The target was 2-oxo-4-hydroxy-4-carboxy-5-ureidoimidazoline decarboxylase from an unclassified Chloroflexota bacterium.

Target sequence: MPVALPPIDELDRLDTADFAGAMALVFEANPLLLERLARGRPFRSYAALIAAAREIVGRMSESERVALLASHPRIGSREAMSPASRREQGSASNAAIEDELSQLQDQYERTFGFRFVVFVNRRPRQAIVEVLRRRLNTTREIELATGIAEYLAICADRAGIGAV

Starting nanobody, numbered sequentially: EVQLVESGGGLVQAGGSLRLSCAASGRTFSIFAMGWFRQAPGKERTFVARIYRNSGTTYYADSVKGRFTISRDNAKNTVYLQMNSLKPEDTAIYYCAAGAVYSSGGGADYWGQGTQVTVSS

Folding the sequences together gives this model.
């Protein structure tokens, strides 16, 4: 029910600033991604938009992909969080689980040098803690690829396509 | 965070006119679009009109084209909906909405509390 997720043909006619504003609801404010998406118009569907985003991200450098992950808010952040992010993260759980989640996210960022990103998909906080524990036992290369795949799944869900 | 305050709703006879206003307030964000949605009794909320801040481009639902006009005053962070040739089918709660981008990079939709428009036959 968003004011800001317009029909795909409306996006084709916006100037770049209005396009970037509207698409921040899906992709966050990632200037490089949004500028390149704007140049790729027109799109036939939101599915084509998400496919184009995947291709653009696939060509990004490591530092660009790290910056992309940094644009996504942390799970449980007190900062102003979009309604979409709040919906995705669900209800708060008990304080011990929230503290553990915060501590594990800090450890993840210290270990790998980028934000932990996961498509929550309505899972309870305890399940996310378990995912985070497992992902701490992987390599940086694998985690960067995993984080990007999870970010794109979030974008697809926000666009109404479902995870791919 | 953005706060949206609607005004101008009320009771009007079919064929009449109303002008809705919505003022946005708050800090630390950029509004990229404002608009109006409506919810008739027992129905889902539906799009009415949208105006983009940068370009001023407007879009309307087919059911209101030619009768409703959305406009803005960027200096006052205010959007208006001029509703002419009102029909009983236009009876609904009208919600102001704004799309904003935070300086931290996220986008968000904000909604007013709504204002009732009732069009009597």
């Amino acid at each position: 029910m968003p004011v800001a997720l317009p029909p795909i043909d409306e996006l084709d006619r916006l100037d770049t600033a209005d396009f970037a504003g509207a698409m921040a609801l899906v992709f966050e404010a990632n200037p490089l991604l949004l500028e390149r998406l704007a140049r790729g118009r027109p799109f036939r569907s939101y599915a084509a938009l998400i496919a184009a985003a995947r291709e653009i991200v696939g060509r990004m450098s490591e530092s660009e992909r790290v910056a992309l992950l940094a644009s996504h808010p942390r799970i449980g952040s007190r900062e102003a969080m979009s309604p979409a992010s709040r919906r995705e993260q669900g209800s708060a759980s008990n304080a011990a689980i929230e503290d553990e989640l915060s501590q594990l996210q800090d450890q993840y960022e210290r270990t790998f040098g980028f934000r932990f990103v996961v498509f929550v998909n309505r899972r309870p906080r305890q399940a996310i803690v378990e995912v985070l524990r497992r992902r701490l036992n992987t390599t940086r290369e694998i985690e960067l690829a995993t984080g990007i795949a999870e970010y794109l799944a979030i974008c697809a869900d926000r666009a109404g396509i479902g995870a791919v | 965070e953005v706060q949206l305050v609607e005004s101008g709703g009320g009771l009007v006879q079919a064929g009449g006119s109303l002008r809705l206003s919505c003022a946005a307030s708050g800090r630390t964000f950029s509004i990229f679009a404002m608009g109006w949605f409506r919810q008739a009794p027992g129905k889902e909320r539906t799009f009415v009109a949208r105006i983009y801040r940068n370009s001023g481009t407007t879009y309307y639902a087919d059911s209101v084209k030619g009768r409703f006009t959305i406009s803005r005053d960027n200096a006052k962070n205010t959007v208006y909906l001029q509703m002419n040739s009102l029909k009983p089918e236009d009876t609904a709660i009208y919600y102001c909405a704004a799309g904003a981008v935070y300086s931290s990079g996220g986008g968000a939709d904000y909604w007013g509390q709504g204002t009732q428009v009732t069009v009597s036959s």

All structures and binding outcomes here were predicted by computation, not measured.

The first step changed V to W at position 101 and D to L at position 109, both in CDR3. V101 had rested on target G21 and A24, while D109 touched target P2, V3 and A4 and hydrogen-bonded to the V3 backbone. The predicted effect was a wash. W101 kept only A24, and L109 only A4, so greater hydrophobicity bought no new partners. The starting design remained the template.

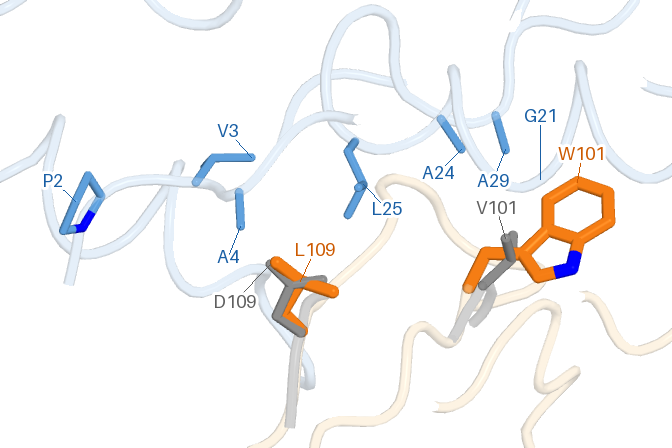
Substitutions at 101 and 109 near target V3, A4, G21 and A24, with old side chains gray, new ones orange and target residues blue. Each close-up shows one of several predicted models, with close polar atoms joined by dashes; some don't hold up in repeat predictions, and the text doesn't count them.

Next came Y to F at position 52 and G to Y at position 106. Y52, in CDR2, had hydrogen-bonded to target E10 and lain against L14 and D18; G106 grazed target E28. The variant looked like a far worse binder in prediction, with no reliable pose. Losing the hydroxyl, crowding CDR3, or both could have been responsible.

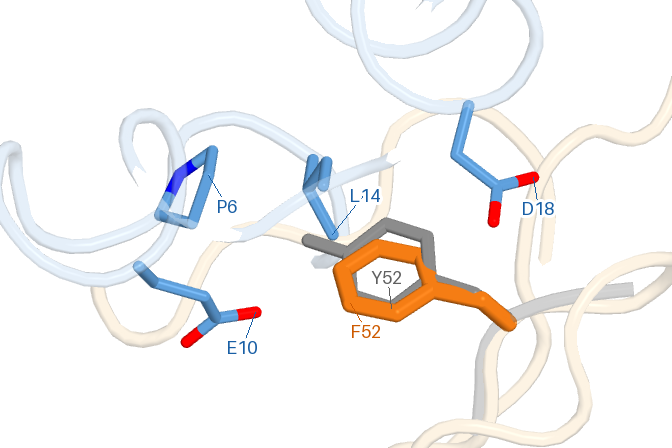
Y to F at position 52, overlaid on the earlier pose, with target E10, L14 and D18.

Another step tried F to V at position 32 and G to Y at position 105. F32, in CDR1, had covered target A4, G21, A22 and L25, and G105 shared a backbone hydrogen bond with target A29. Applied to the template, the pair disfavored predicted binding. V32 reached only G21, Y105 traded the backbone bond for contact with target P73, and binder N54 lost its bond to target D15. The new contact apparently could not repay these losses.

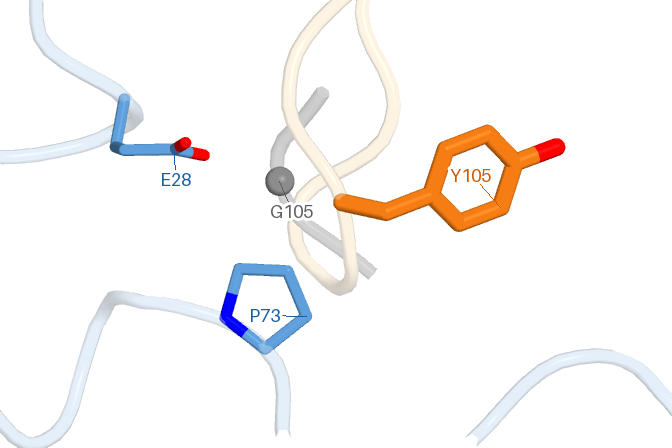
G to Y at position 105, with the old binder overlaid on the new pose, near target E28 and P73.

Consider Y to F at position 52 again, now with R to L at position 53. Y52 had bonded to target E10, while R53 merely brushed target D18. The pair hurt modelled binding. F52 sat against target P6, L14 and D18 without the E10 bond, and L53 stayed peripheral. Binder N54 also lost target A17, and G105 its backbone bond. Both F52 variants had suffered, suggesting that the hydroxyl mattered.

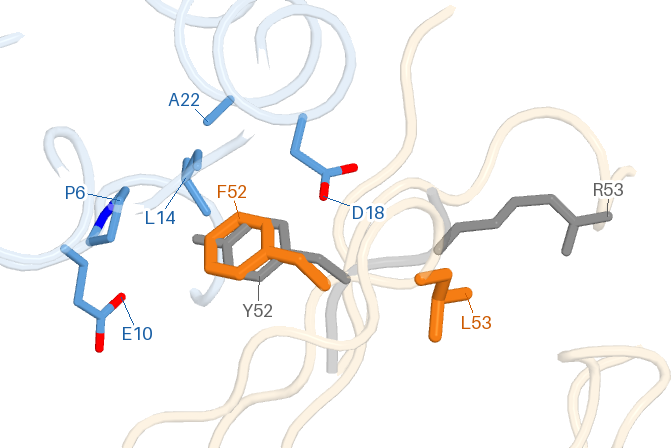
Substitutions at 52 and 53 beside target P6, E10, L14 and D18.

The next substitutions were N to Y at position 54 and Y to H at position 59. N54 had hydrogen-bonded to target D15 and D18 and touched A17; Y59 leaned on target E10. Predicted binding was reduced. Y54 still touched all three partners but lost the D15 bond, and H59 scarcely reached E10. The pose shifted and several CDR3 contacts vanished, so the CDR2 changes probably unsettled the wider fit.

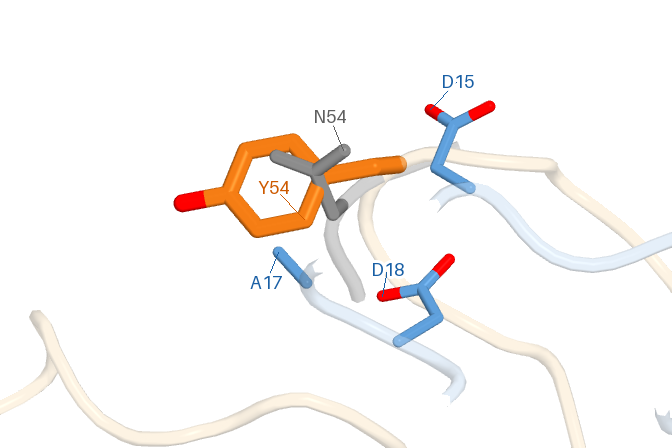
N to Y at position 54 beside target D15, A17 and D18.

One step combined F to Y at position 32, Y to L at position 59 and Y to W at position 102. F32 had covered the patch around target A22, Y59 touched target E10, and Y102 skimmed target A80. We would expect binding far weaker than the template's. No dependable pose emerged, leaving the cause unresolved.

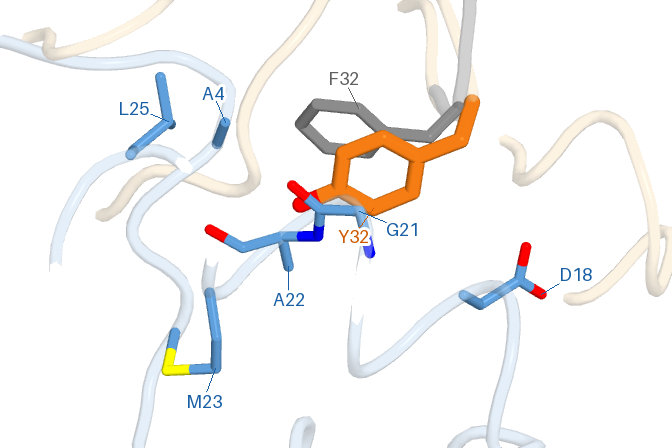
F to Y at position 32, overlaid on the earlier pose, with target A4, G21, A22 and L25.

Then came R to W at position 53 and D to T at position 109. R53 had grazed target D18, and D109 lay along target P2, V3 and A4. The prediction was a probable improvement, and this variant became the template. Both new residues made only glancing contact, although binder E1 gained a salt bridge to target R86. The contacts explained little; removing a charge from beside a nonpolar patch may have helped.

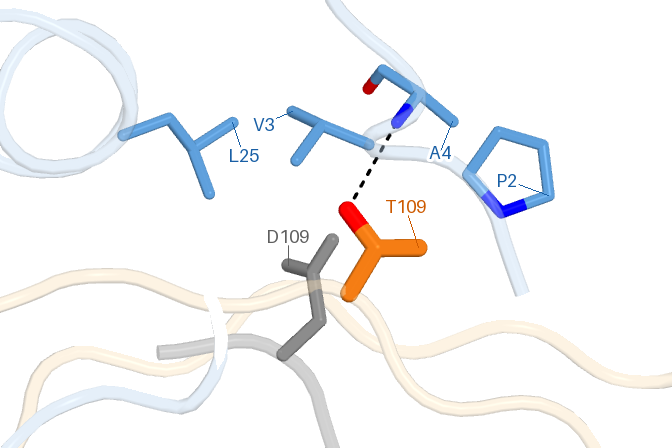
D to T at position 109 near target P2, V3, A4 and L25.

The following step changed G to L at position 106 and T to V at position 109. G106 had brushed target A24, E28 and S82, and T109 target V3, A4 and L25. The variant looked like a better binder in the model and was carried forward. L106 settled against target E28, P73 and E79, V109 against A4 and L25, and framework residues F37 and W111 reached target V3. Better nonpolar packing plausibly outweighed the losses, which included the E1 salt bridge.

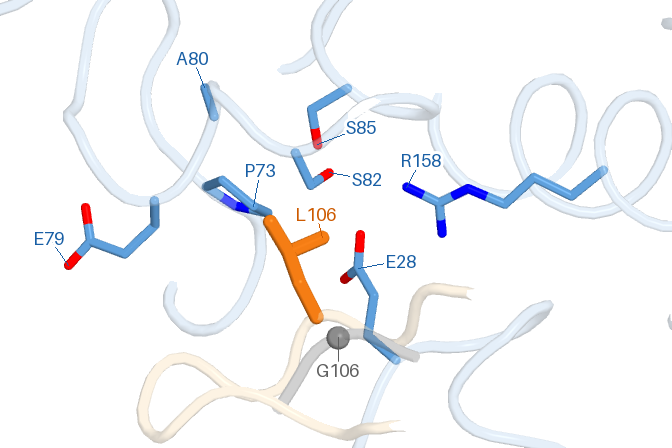
G to L at position 106 among target E28, P73 and E79.

Next were R to F at position 50 and N to A at position 54. R50 had touched target P6 and formed a salt bridge with E10, while N54 bonded to target D15 and D18. Applied to the template, these strongly disfavored predicted binding. No credible pose remained, perhaps because two acidic residues had lost side-chain partners at once.

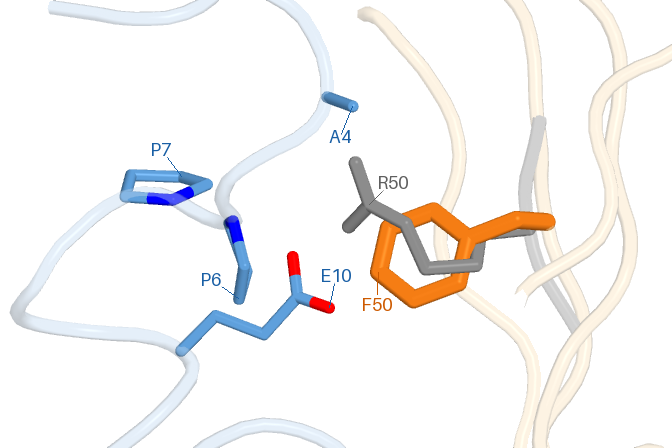
R to F at position 50, overlaid on the earlier pose, with target P6 and E10.

Take Y to H at position 52, S to G at position 104 and A to S at position 108. Y52 had engaged target E10, L14 and D18, S104 touched target E79, and A108 grazed target L25. Together they badly hurt modelled binding and left the pose uncertain. Histidine may have been too short to replace tyrosine, though the CDR3 changes could also have contributed.

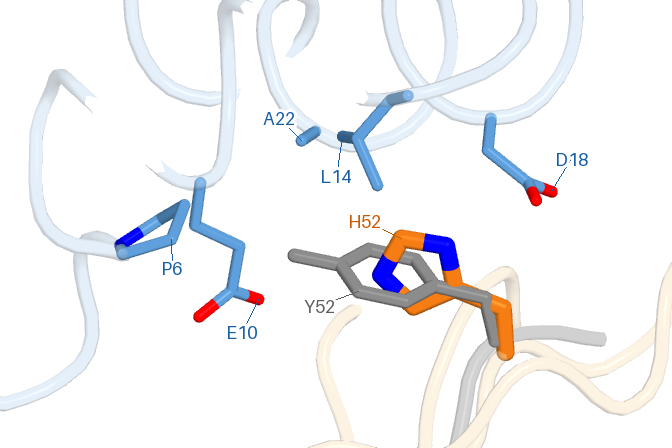
Y to H at position 52, overlaid on the earlier pose, with target E10, L14 and D18.

Another step introduced Y to N at position 59 and V to Y at position 109. Y59 had rested on target E10 and L14, and V109 on target A4 and L25. Predicted binding fell sharply, and no pose could be trusted. Asparagine offered less packing surface, while tyrosine may have overfilled the space that valine occupied.

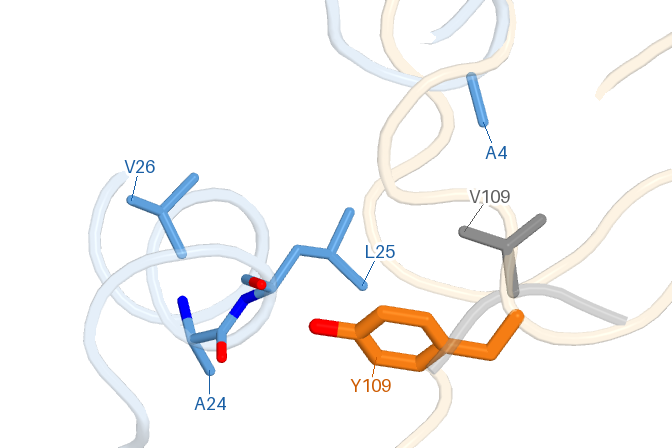
V to Y at position 109, overlaid on the earlier pose, with target A4 and L25.

Then came S to D at position 55 and Y to N at position 110. S55 had bonded to target D18 through both backbone and side chain; Y110 just reached target P83. Expected binding was far weaker than the template's, with no reliable pose. Placing a carboxylate beside D18 was a plausible cause, although it was not tested alone.

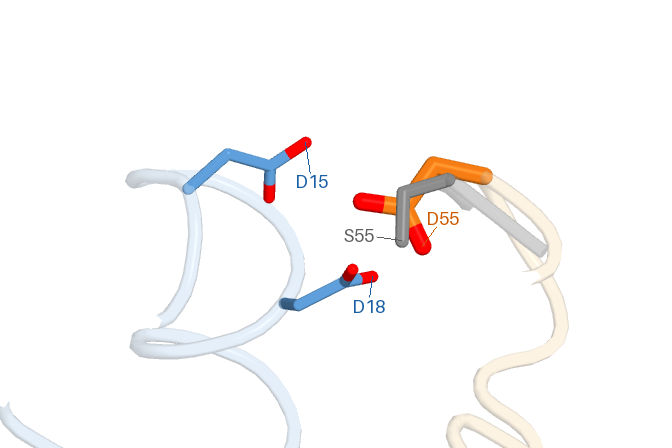
S to D at position 55, overlaid on the earlier pose, with target D15 and D18.

The next step made F to Q at position 32, G to L at position 99 and Y to N at position 102. F32 had covered target G21, A22 and L25, G99 had no stable contact, and Y102 brushed target S82. The computed verdict was a probable improvement, making this the template. Q32 kept only G21, but L99 took over A22 and L25, and N102 hydrogen-bonded to the backbone of target E79. Unlike the earlier V32 variant, this one refilled the patch that phenylalanine vacated, which may explain the difference.

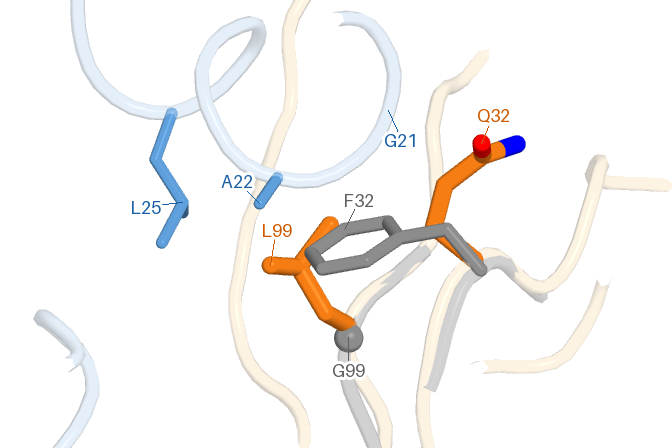
Substitutions at 32 and 99 beside target G21, A22 and L25.

The substitutions N to K at position 54 and T to K at position 57 followed. N54 had bonded to target D15 and D18, whereas T57 had no lasting contact. In prediction the variant looked neither better nor worse, so the template stood. K54 gave up those bonds and binder S55 lost its backbone bond to D18, but K57 bonded to the backbone of target R13 and binder Y59 regained target L14. Gains and losses seemingly cancelled.

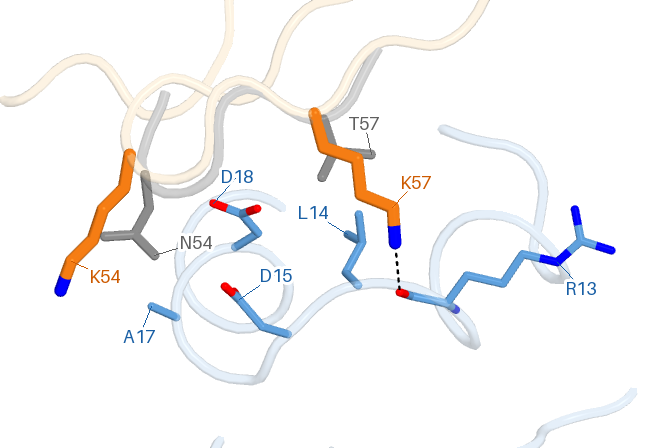
Lysines at 54 and 57 near target R13, D15, A17 and D18.

Next came S to N at position 55 and G to E at position 107. S55 had held target D18, and G107 skimmed target A24 and L25. Applied to the template, the pair strongly disfavored modelled binding and gave no dependable pose. Position 55 may have lacked room for more than serine, or glutamate may have suited its nonpolar neighbors poorly.

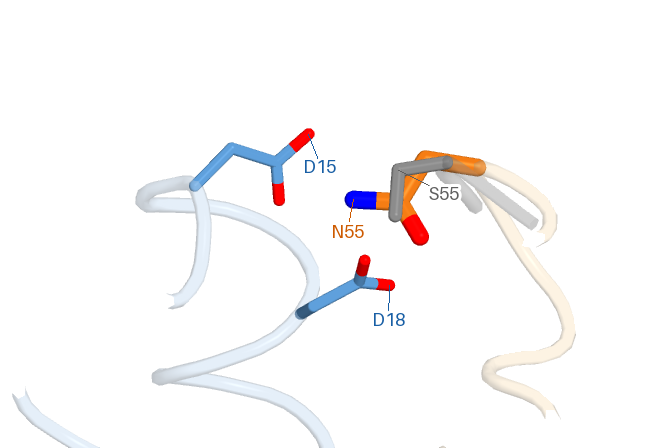
S to N at position 55, overlaid on the earlier pose, with target D15 and D18.

Consider R to Y at position 50, L to Q at position 99 and V to L at position 109. R50 had paired with target E10, L99 touched target A22 and L25, and V109 target A4 and L25. These severely hurt predicted binding, leaving no credible pose. Either the missing positive charge or disturbed packing around L25 could have accounted for it.

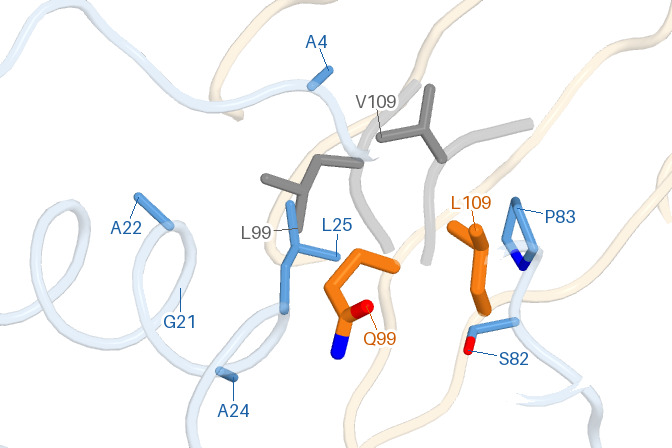
Substitutions at 99 and 109 near target A4, A22 and L25.

Another step changed R to M at position 50, Y to E at position 52 and Y to T at position 59. All three original residues had contacted target E10. Computed binding was greatly reduced. The nanobody adopted a different pose, with M50 on target A67, T59 on target S63 and V66, and E52 paired with target R115 but close to target E109. Replacing E10's partners, one with a like charge, probably made the original site unattractive.

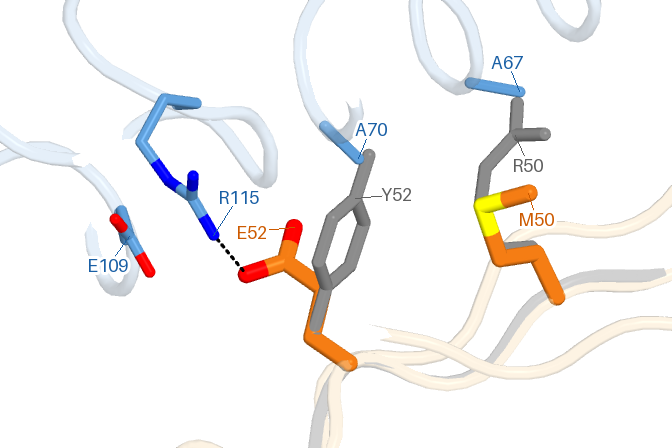
Substitutions at 50 and 52, with the old binder overlaid on the new pose, near target A67, E109 and R115.

Then came Y to E at position 59 and S to Y at position 103. Y59 had leaned on target E10, while S103 made no consistent contact. We would expect binding weaker than the template's. E59 formed a salt bridge with target R13 but sat close to E10, and Y103 found no steady partner. Repulsion and loss of the ring likely outweighed the new bridge.

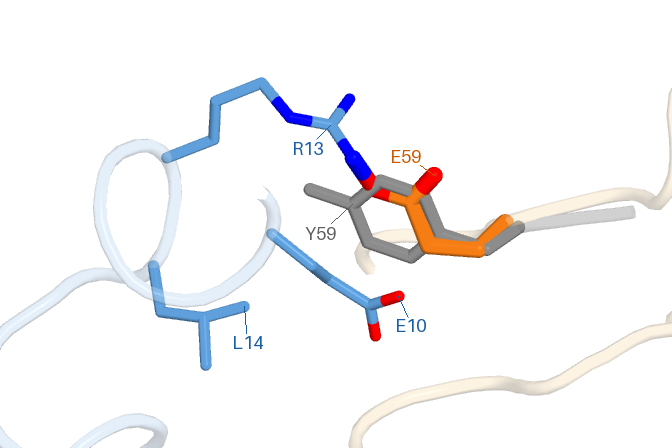
Y to E at position 59 beside target E10, R13 and L14.

The best design was the template that carried Q32, W53, L99, N102, L106 and V109. It was predicted to bind far better than the start, with a confidently modelled interface.

Final sequence: EVQLVESGGGLVQAGGSLRLSCAASGRTFSIQAMGWFRQAPGKERTFVARIYWNSGTTYYADSVKGRFTISRDNAKNTVYLQMNSLKPEDTAIYYCAALAVNSSGLGAVYWGQGTQVTVSS

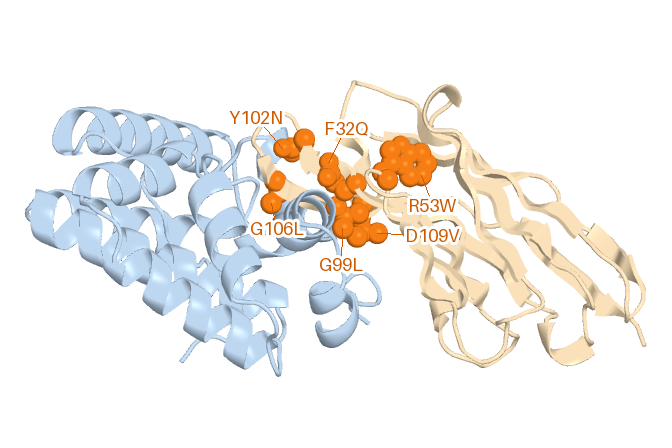
The final complex, with the target pale blue, the binder pale orange and side chains differing from the start as orange spheres.

For this target, the predictions favored polar partners for the acidic residues E10, D15 and D18. Binder R50 supplied a positive charge, Y52 a ring with a hydroxyl, Y59 aromatic packing, and S55 a small hydrogen-bond donor. N54 served D15 and D18 but proved replaceable when lysines entered at 54 and 57 together.

On the nonpolar patch of target V3, A4, A22 and L25, they favored moderately sized aliphatic side chains, L99 and V109, supported by framework F37 and W111. Binder G105 and N102 added hydrogen bonds to the target backbone, and leucine at 106 accompanied a gain. They argued against acids near target E10 or D18, removing the binder's partners for E10, uncovering the A22 patch, and tyrosine at binder positions 105, 106 or 109. Because substitutions always came in groups, each of these preferences remained an inference.